Client: Which surface does this 77-residue minibinder cover on its target, a GNAT family N-acetyltransferase?

Target: MNEHWQTSDWDLMDGETLLGRLTGYDVDQPRFLLRFAPTPAWEPIRPLFDAFAALRGPDPEGTAMMRVLRPIRDLGLTLVPAGGGTPLTEYILTIDGDEARLRY

Starting binder: MMKKEIKALHEFSRAALEDPEENLVPFIIFVDYAYKYELVPEEFMPILEKVVNESSKKKILKLAEEIVEVYKRRYGQ

Consultant: It covers the target's loop from G57 to G62, a hydrophobic patch including F52, M65, L69 and I92, and the strand arginines R31 and R103. Every structure and outcome here is computed, not measured in a laboratory. Each step is compared with the working design, the best so far.

Client: How would you characterise the effect of E5A?

Consultant: Very favourable: predicted binding improves greatly. Alanine, in the binder's first helix, still touches target P60, and binder M1 and F30 now reach that proline too. A small, uncharged side chain probably lets the loop settle closer. E5A enters the working design.

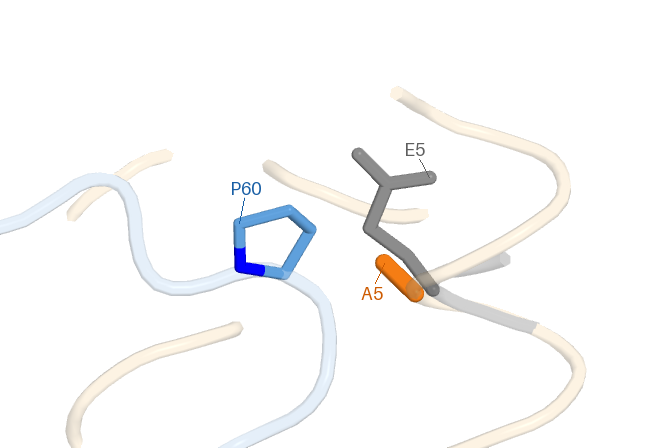
E5A beside target P60, with the old side chain gray, the new orange and the target blue. Each close-up shows one of several predicted models, with close polar atoms joined by dashes; the text counts only contacts that most of the models share.

Client: Does A8Y lose affinity?

Consultant: Yes, predicted affinity falls sharply. Binder A8 rests against target E61, and tyrosine yields no reliable binding pose. The ring may simply not fit, and A8 stays.

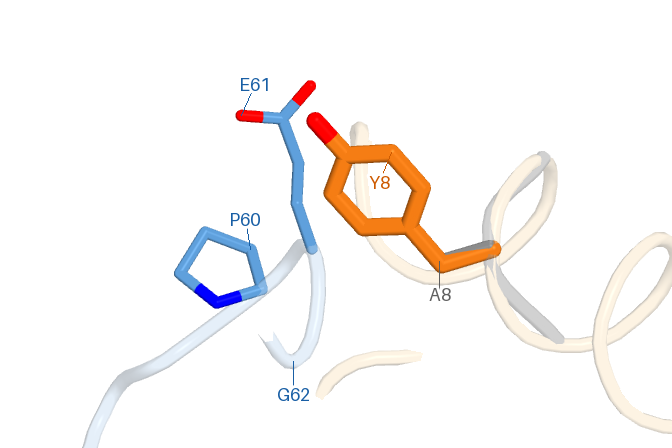
A8Y laid onto the earlier design's pose, with target P60, E61 and G62.

Client: Does A5M leave binding unchanged?

Consultant: No, modelled binding drops steeply, and the binder cannot be placed with confidence. Methionine is probably too long for the space alanine occupies against target P60.

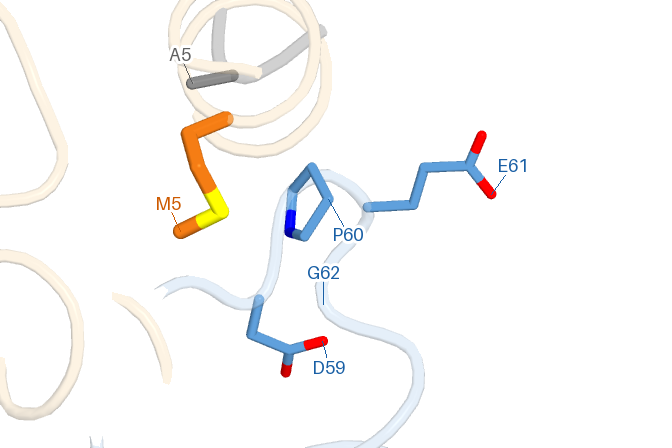
A5M with target D59 through G62.

Client: Does V51A/I60L weaken or strengthen binding?

Consultant: It weakens predicted binding, so neither is kept. Binder position 51, in the third helix, retains its backbone hydrogen bond to target R103, which position 60 still only grazes. These contacts leave the loss unexplained.

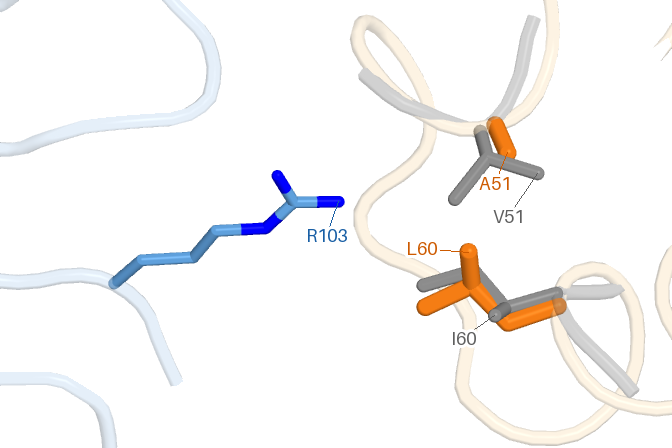
V51A/I60L with target R103.

Client: Does A5I bind more tightly than the working design?

Consultant: No, it is predicted to bind far more weakly, with no dependable pose. Isoleucine is nonpolar like alanine, but its branched side chain probably crowds target P60.

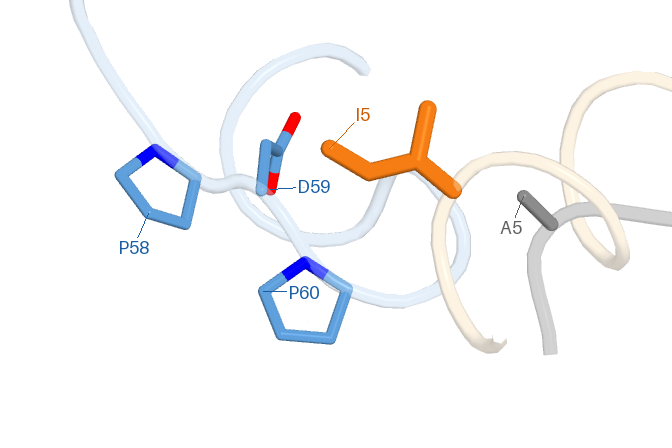
A5I with target P58, D59 and P60.

Client: Is V25P/F30K favourable or unfavourable?

Consultant: Neither; the prediction looks neutral. In the binder's second helix, proline keeps valine's contact with target I92. Lysine still meets target M65, but trades phenylalanine's packing on P60 and G62 for hydrogen bonds to the D59 and P60 backbone. Binder E22 gains a salt bridge to target R73, while binder Y33 loses some loop contacts. Gains and losses may cancel, and the working design stands.

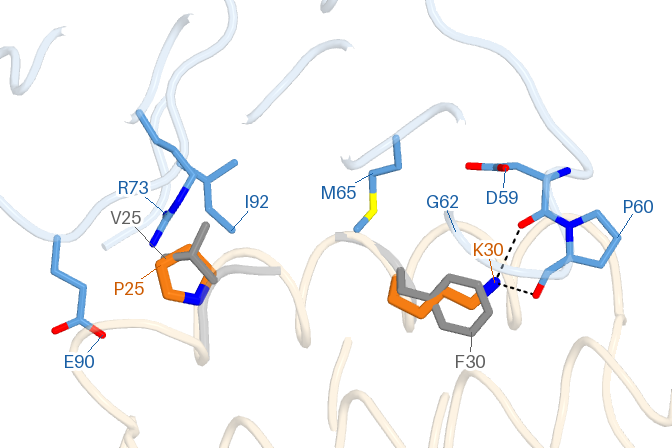
V25P/F30K with target D59, P60, M65 and I92.

Client: What is the effect of D32E/Y33R?

Consultant: Favourable: computed binding improves. Binder D32 pairs with target R31, whereas the longer glutamate bridges both R31 and R103. At position 33, arginine keeps tyrosine's contact with target L55, exchanges loop packing for M65, and hydrogen bonds to the backbone of G57 instead of R56. Either mutation could be responsible, and both are carried forward.

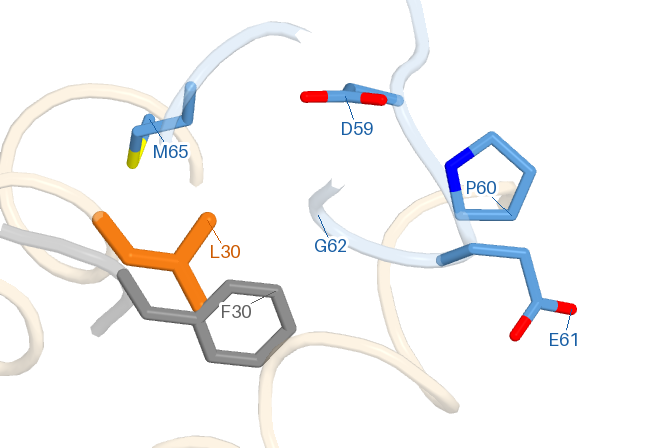
F30L with target P60, G62 and M65.

Client: Does R33I/Y37Q cost affinity?

Consultant: Before that pair, one step belongs ahead of D32E/Y33R, on the design carrying only E5A. F30L/E54D greatly reduces predicted binding and is not kept. Binder F30 lies against target P60, G62 and M65, and binder E54 has a backbone hydrogen bond to target R103. The variant has no trustworthy pose, so the cause remains open.

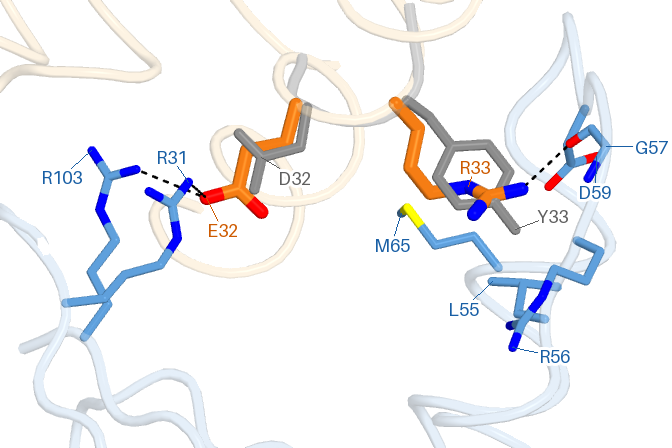
D32E/Y33R with target R31, G57, M65 and R103.

Client: On the working design E5A/D32E/Y33R, then, does R33I/Y37Q leave binding unchanged?

Consultant: No, predicted binding goes down heavily. Isoleucine retains target M65 but loses L55 and the hydrogen bond to G57. Glutamine bonds to the target's G57 and D59 backbone, but lacks tyrosine's packing against G57 and P58. The lost packing may outweigh the new polar contacts.

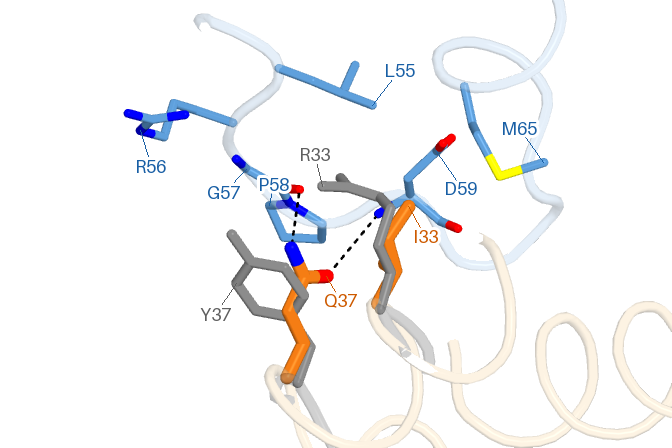
R33I/Y37Q with target L55, G57, P58, D59 and M65.

Client: Does K4E/F30S strengthen or weaken binding?

Consultant: It weakens modelled binding severely. Glutamate replaces a positive charge with a negative one beside target E61, while serine gives up phenylalanine's packing and only brushes target M65. Repulsion and an emptied space could both contribute.

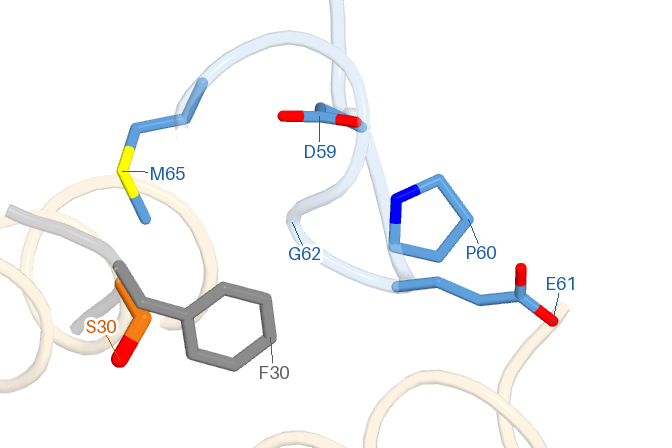
F30S with target P60, E61, G62 and M65.

Client: Does Y35S/V52K bind more tightly than the working design?

Consultant: No, predicted binding is essentially unchanged, and the pair is set aside. Binder position 35 has no lasting target contact either way. Position 52 bonds to target R103 through the backbone, which lysine also does.

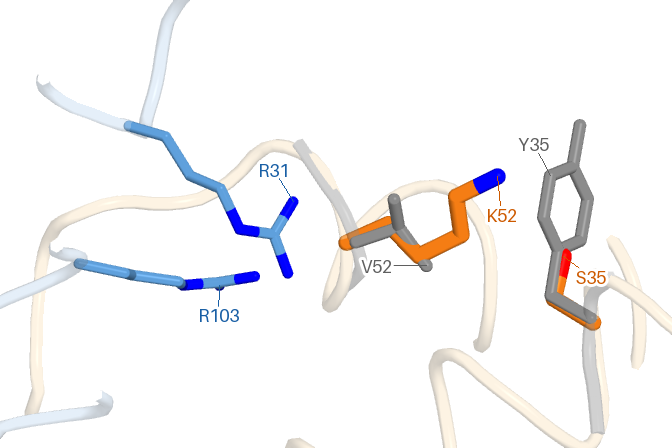
Y35S/V52K with target R31 and R103.

Client: Would you call A8K/I28W favourable or unfavourable?

Consultant: Unfavourable, by the prediction. Lysine still touches target E61. Tryptophan keeps target I92 and R103 and adds Y104, but binder V25 loses its hold on I92. Extra bulk at either site may disturb the fit.

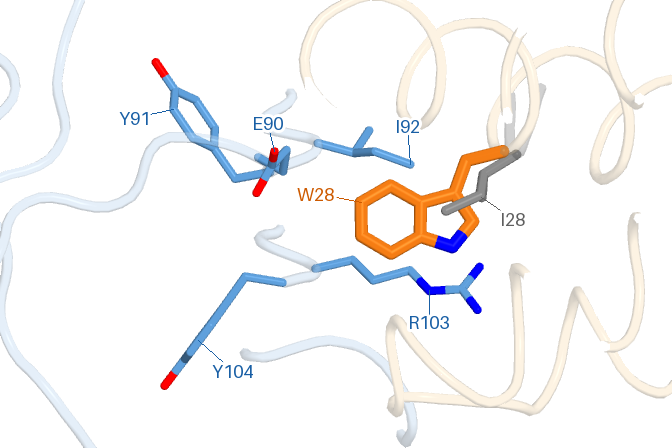
I28W with target I92, R103 and Y104.

Client: How does E32R/S55G affect binding?

Consultant: Expected binding suffers badly. Arginine replaces the salt bridges to target R31 and R103 with a positive charge near R31. Binder loop position 55 only skims target P30 and Y104 before and after, so charge reversal is the likelier cause, though this step does not isolate it.

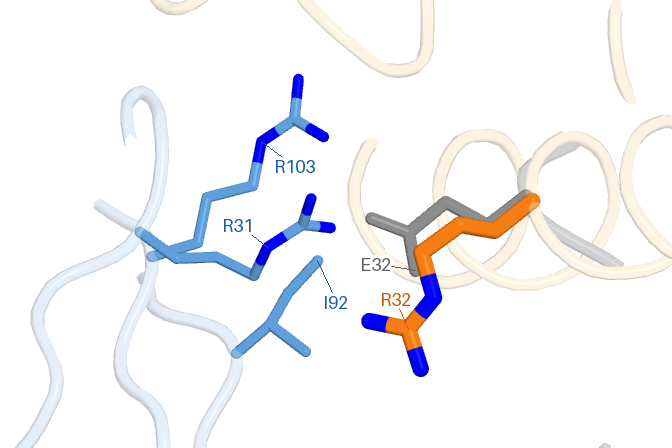
E32R with target R31, I92 and R103.

Client: Does A5Y lose affinity?

Consultant: Yes, much of the predicted affinity is lost. Tyrosine reaches target P58 as well as P60, but binder F30 loses P60. The ring may wedge the loop away from the binder.

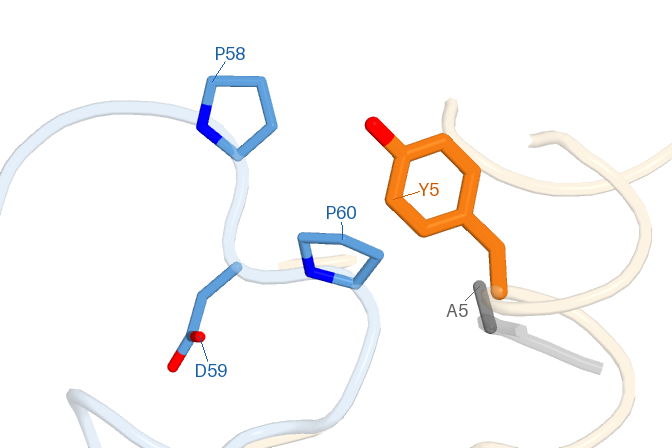
A5Y with target P58, D59 and P60.

Client: Does I29V leave binding as it is?

Consultant: Yes, it is about the same in the prediction. Though one carbon smaller, valine still meets target F52, M65, L69 and I92, apparently filling this hydrophobic patch well enough. The working design keeps I29.

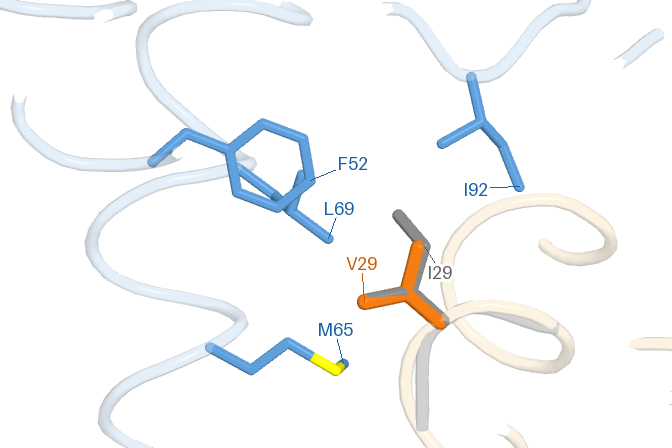
I29V with target F52, M65, L69 and I92.

Client: Does E21G weaken or strengthen binding?

Consultant: Neither; computed binding is steady. Binder position 21 hardly reaches target R73 and E90 with either residue, so there seems little to lose. E21 stays.

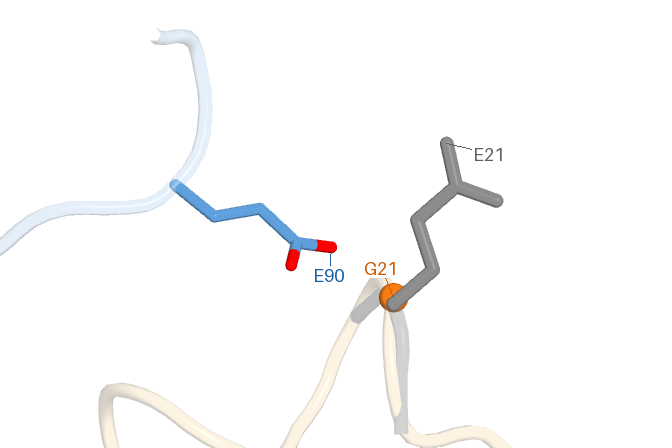
E21G with target E90.

Client: Is L39A/V52L tighter than the working design?

Consultant: No, predicted binding is much weaker. Alanine removes a binder loop's light touch on target P58, D59 and P60, while leucine at 52 keeps the backbone bond to target R103. Such small contact changes do not explain so large a drop.

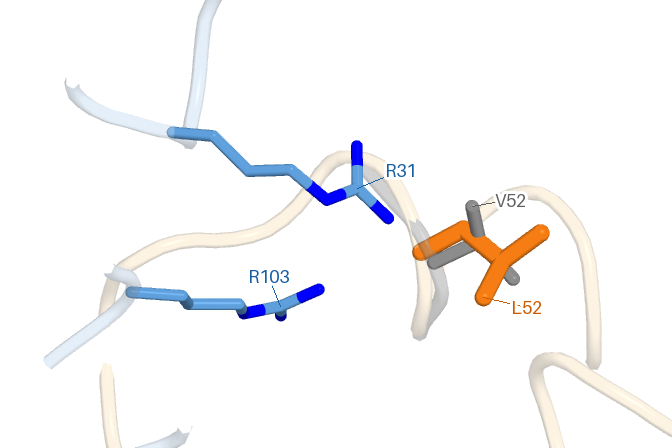
V52L with target R31 and R103.

Client: Is A5F/E32W favourable or unfavourable?

Consultant: Strongly unfavourable, as modelled. Phenylalanine spreads over target P58, D59 and P60, and binder F30 loses P60, as with A5Y. Tryptophan lies against target R31 but cannot form glutamate's salt bridges. Both mutations plausibly hurt.

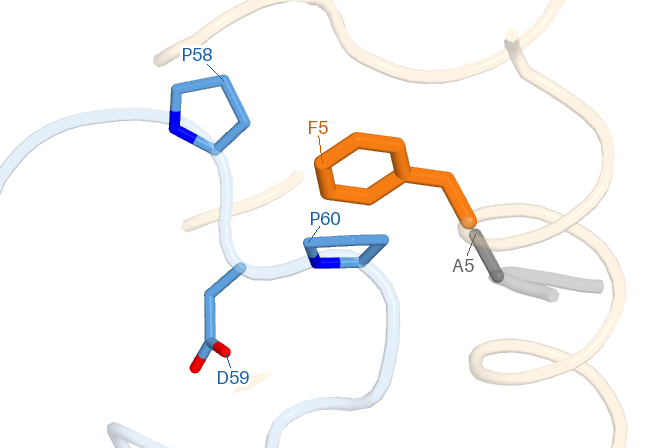
A5F with target P58, D59 and P60.

Client: How would you characterise R33N/E54F?

Consultant: Favourable: predicted binding improves. Asparagine gives up target L55 and M65, keeps the G57 backbone hydrogen bond, adds one to the D59 backbone, and nestles against P58 and D59. Binder L39 now presses on target P58 and P60, while binder F30 exchanges target M65 for E61. Position 54 keeps its backbone bond to target R103. A closer fit to the loop may explain the gain, but neither mutation is tested alone. Both are carried forward.

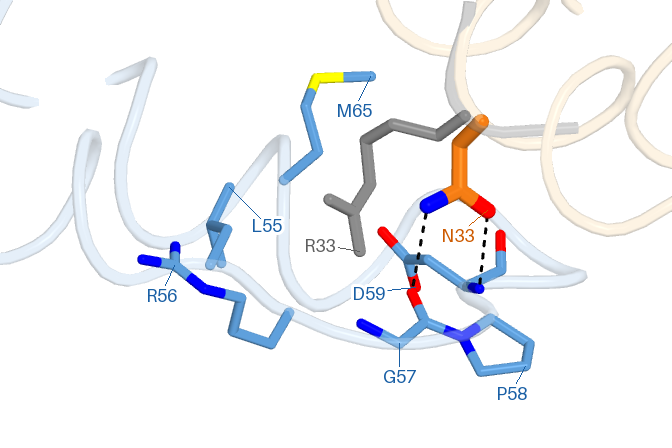
R33N with target L55, G57, P58, D59 and M65.

Client: Which design ranks best overall?

Consultant: E5A/D32E/Y33N/E54F, which is predicted to bind far better than the start and has a confidently modelled interface.

Its sequence: MMKKAIKALHEFSRAALEDPEENLVPFIIFVENAYKYELVPEEFMPILEKVVNFSSKKKILKLAEEIVEVYKRRYGQ

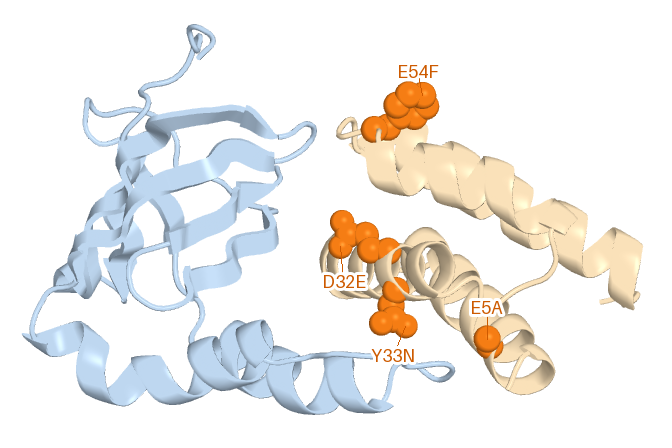
The final complex, with the target pale blue, the binder pale orange and side chains that differ from the start as orange spheres.

Client: What does this target want from a binder?

Consultant: Against the target's P60 and E61, the predictions favour alanine at binder positions 5 and 8. Further along that loop they favour backbone hydrogen bonding from binder N33, with packing from Y37 and L39, although that evidence comes from paired mutations. Binder position 30 does well with phenylalanine and tolerates lysine alongside V25P.

The target's hydrophobic patch suits isoleucine or valine at binder position 29, with F12, V25 and I28 packing nearby. Target R31 and R103 favour glutamate at binder position 32, and R103 also takes backbone hydrogen bonds from binder positions 51, 52 and 54.

The predictions argue most clearly against bulk at binder positions 5 and 8. Paired mutations also caution against removing the negative charge at 32, placing one at 4, or using serine or leucine at 30.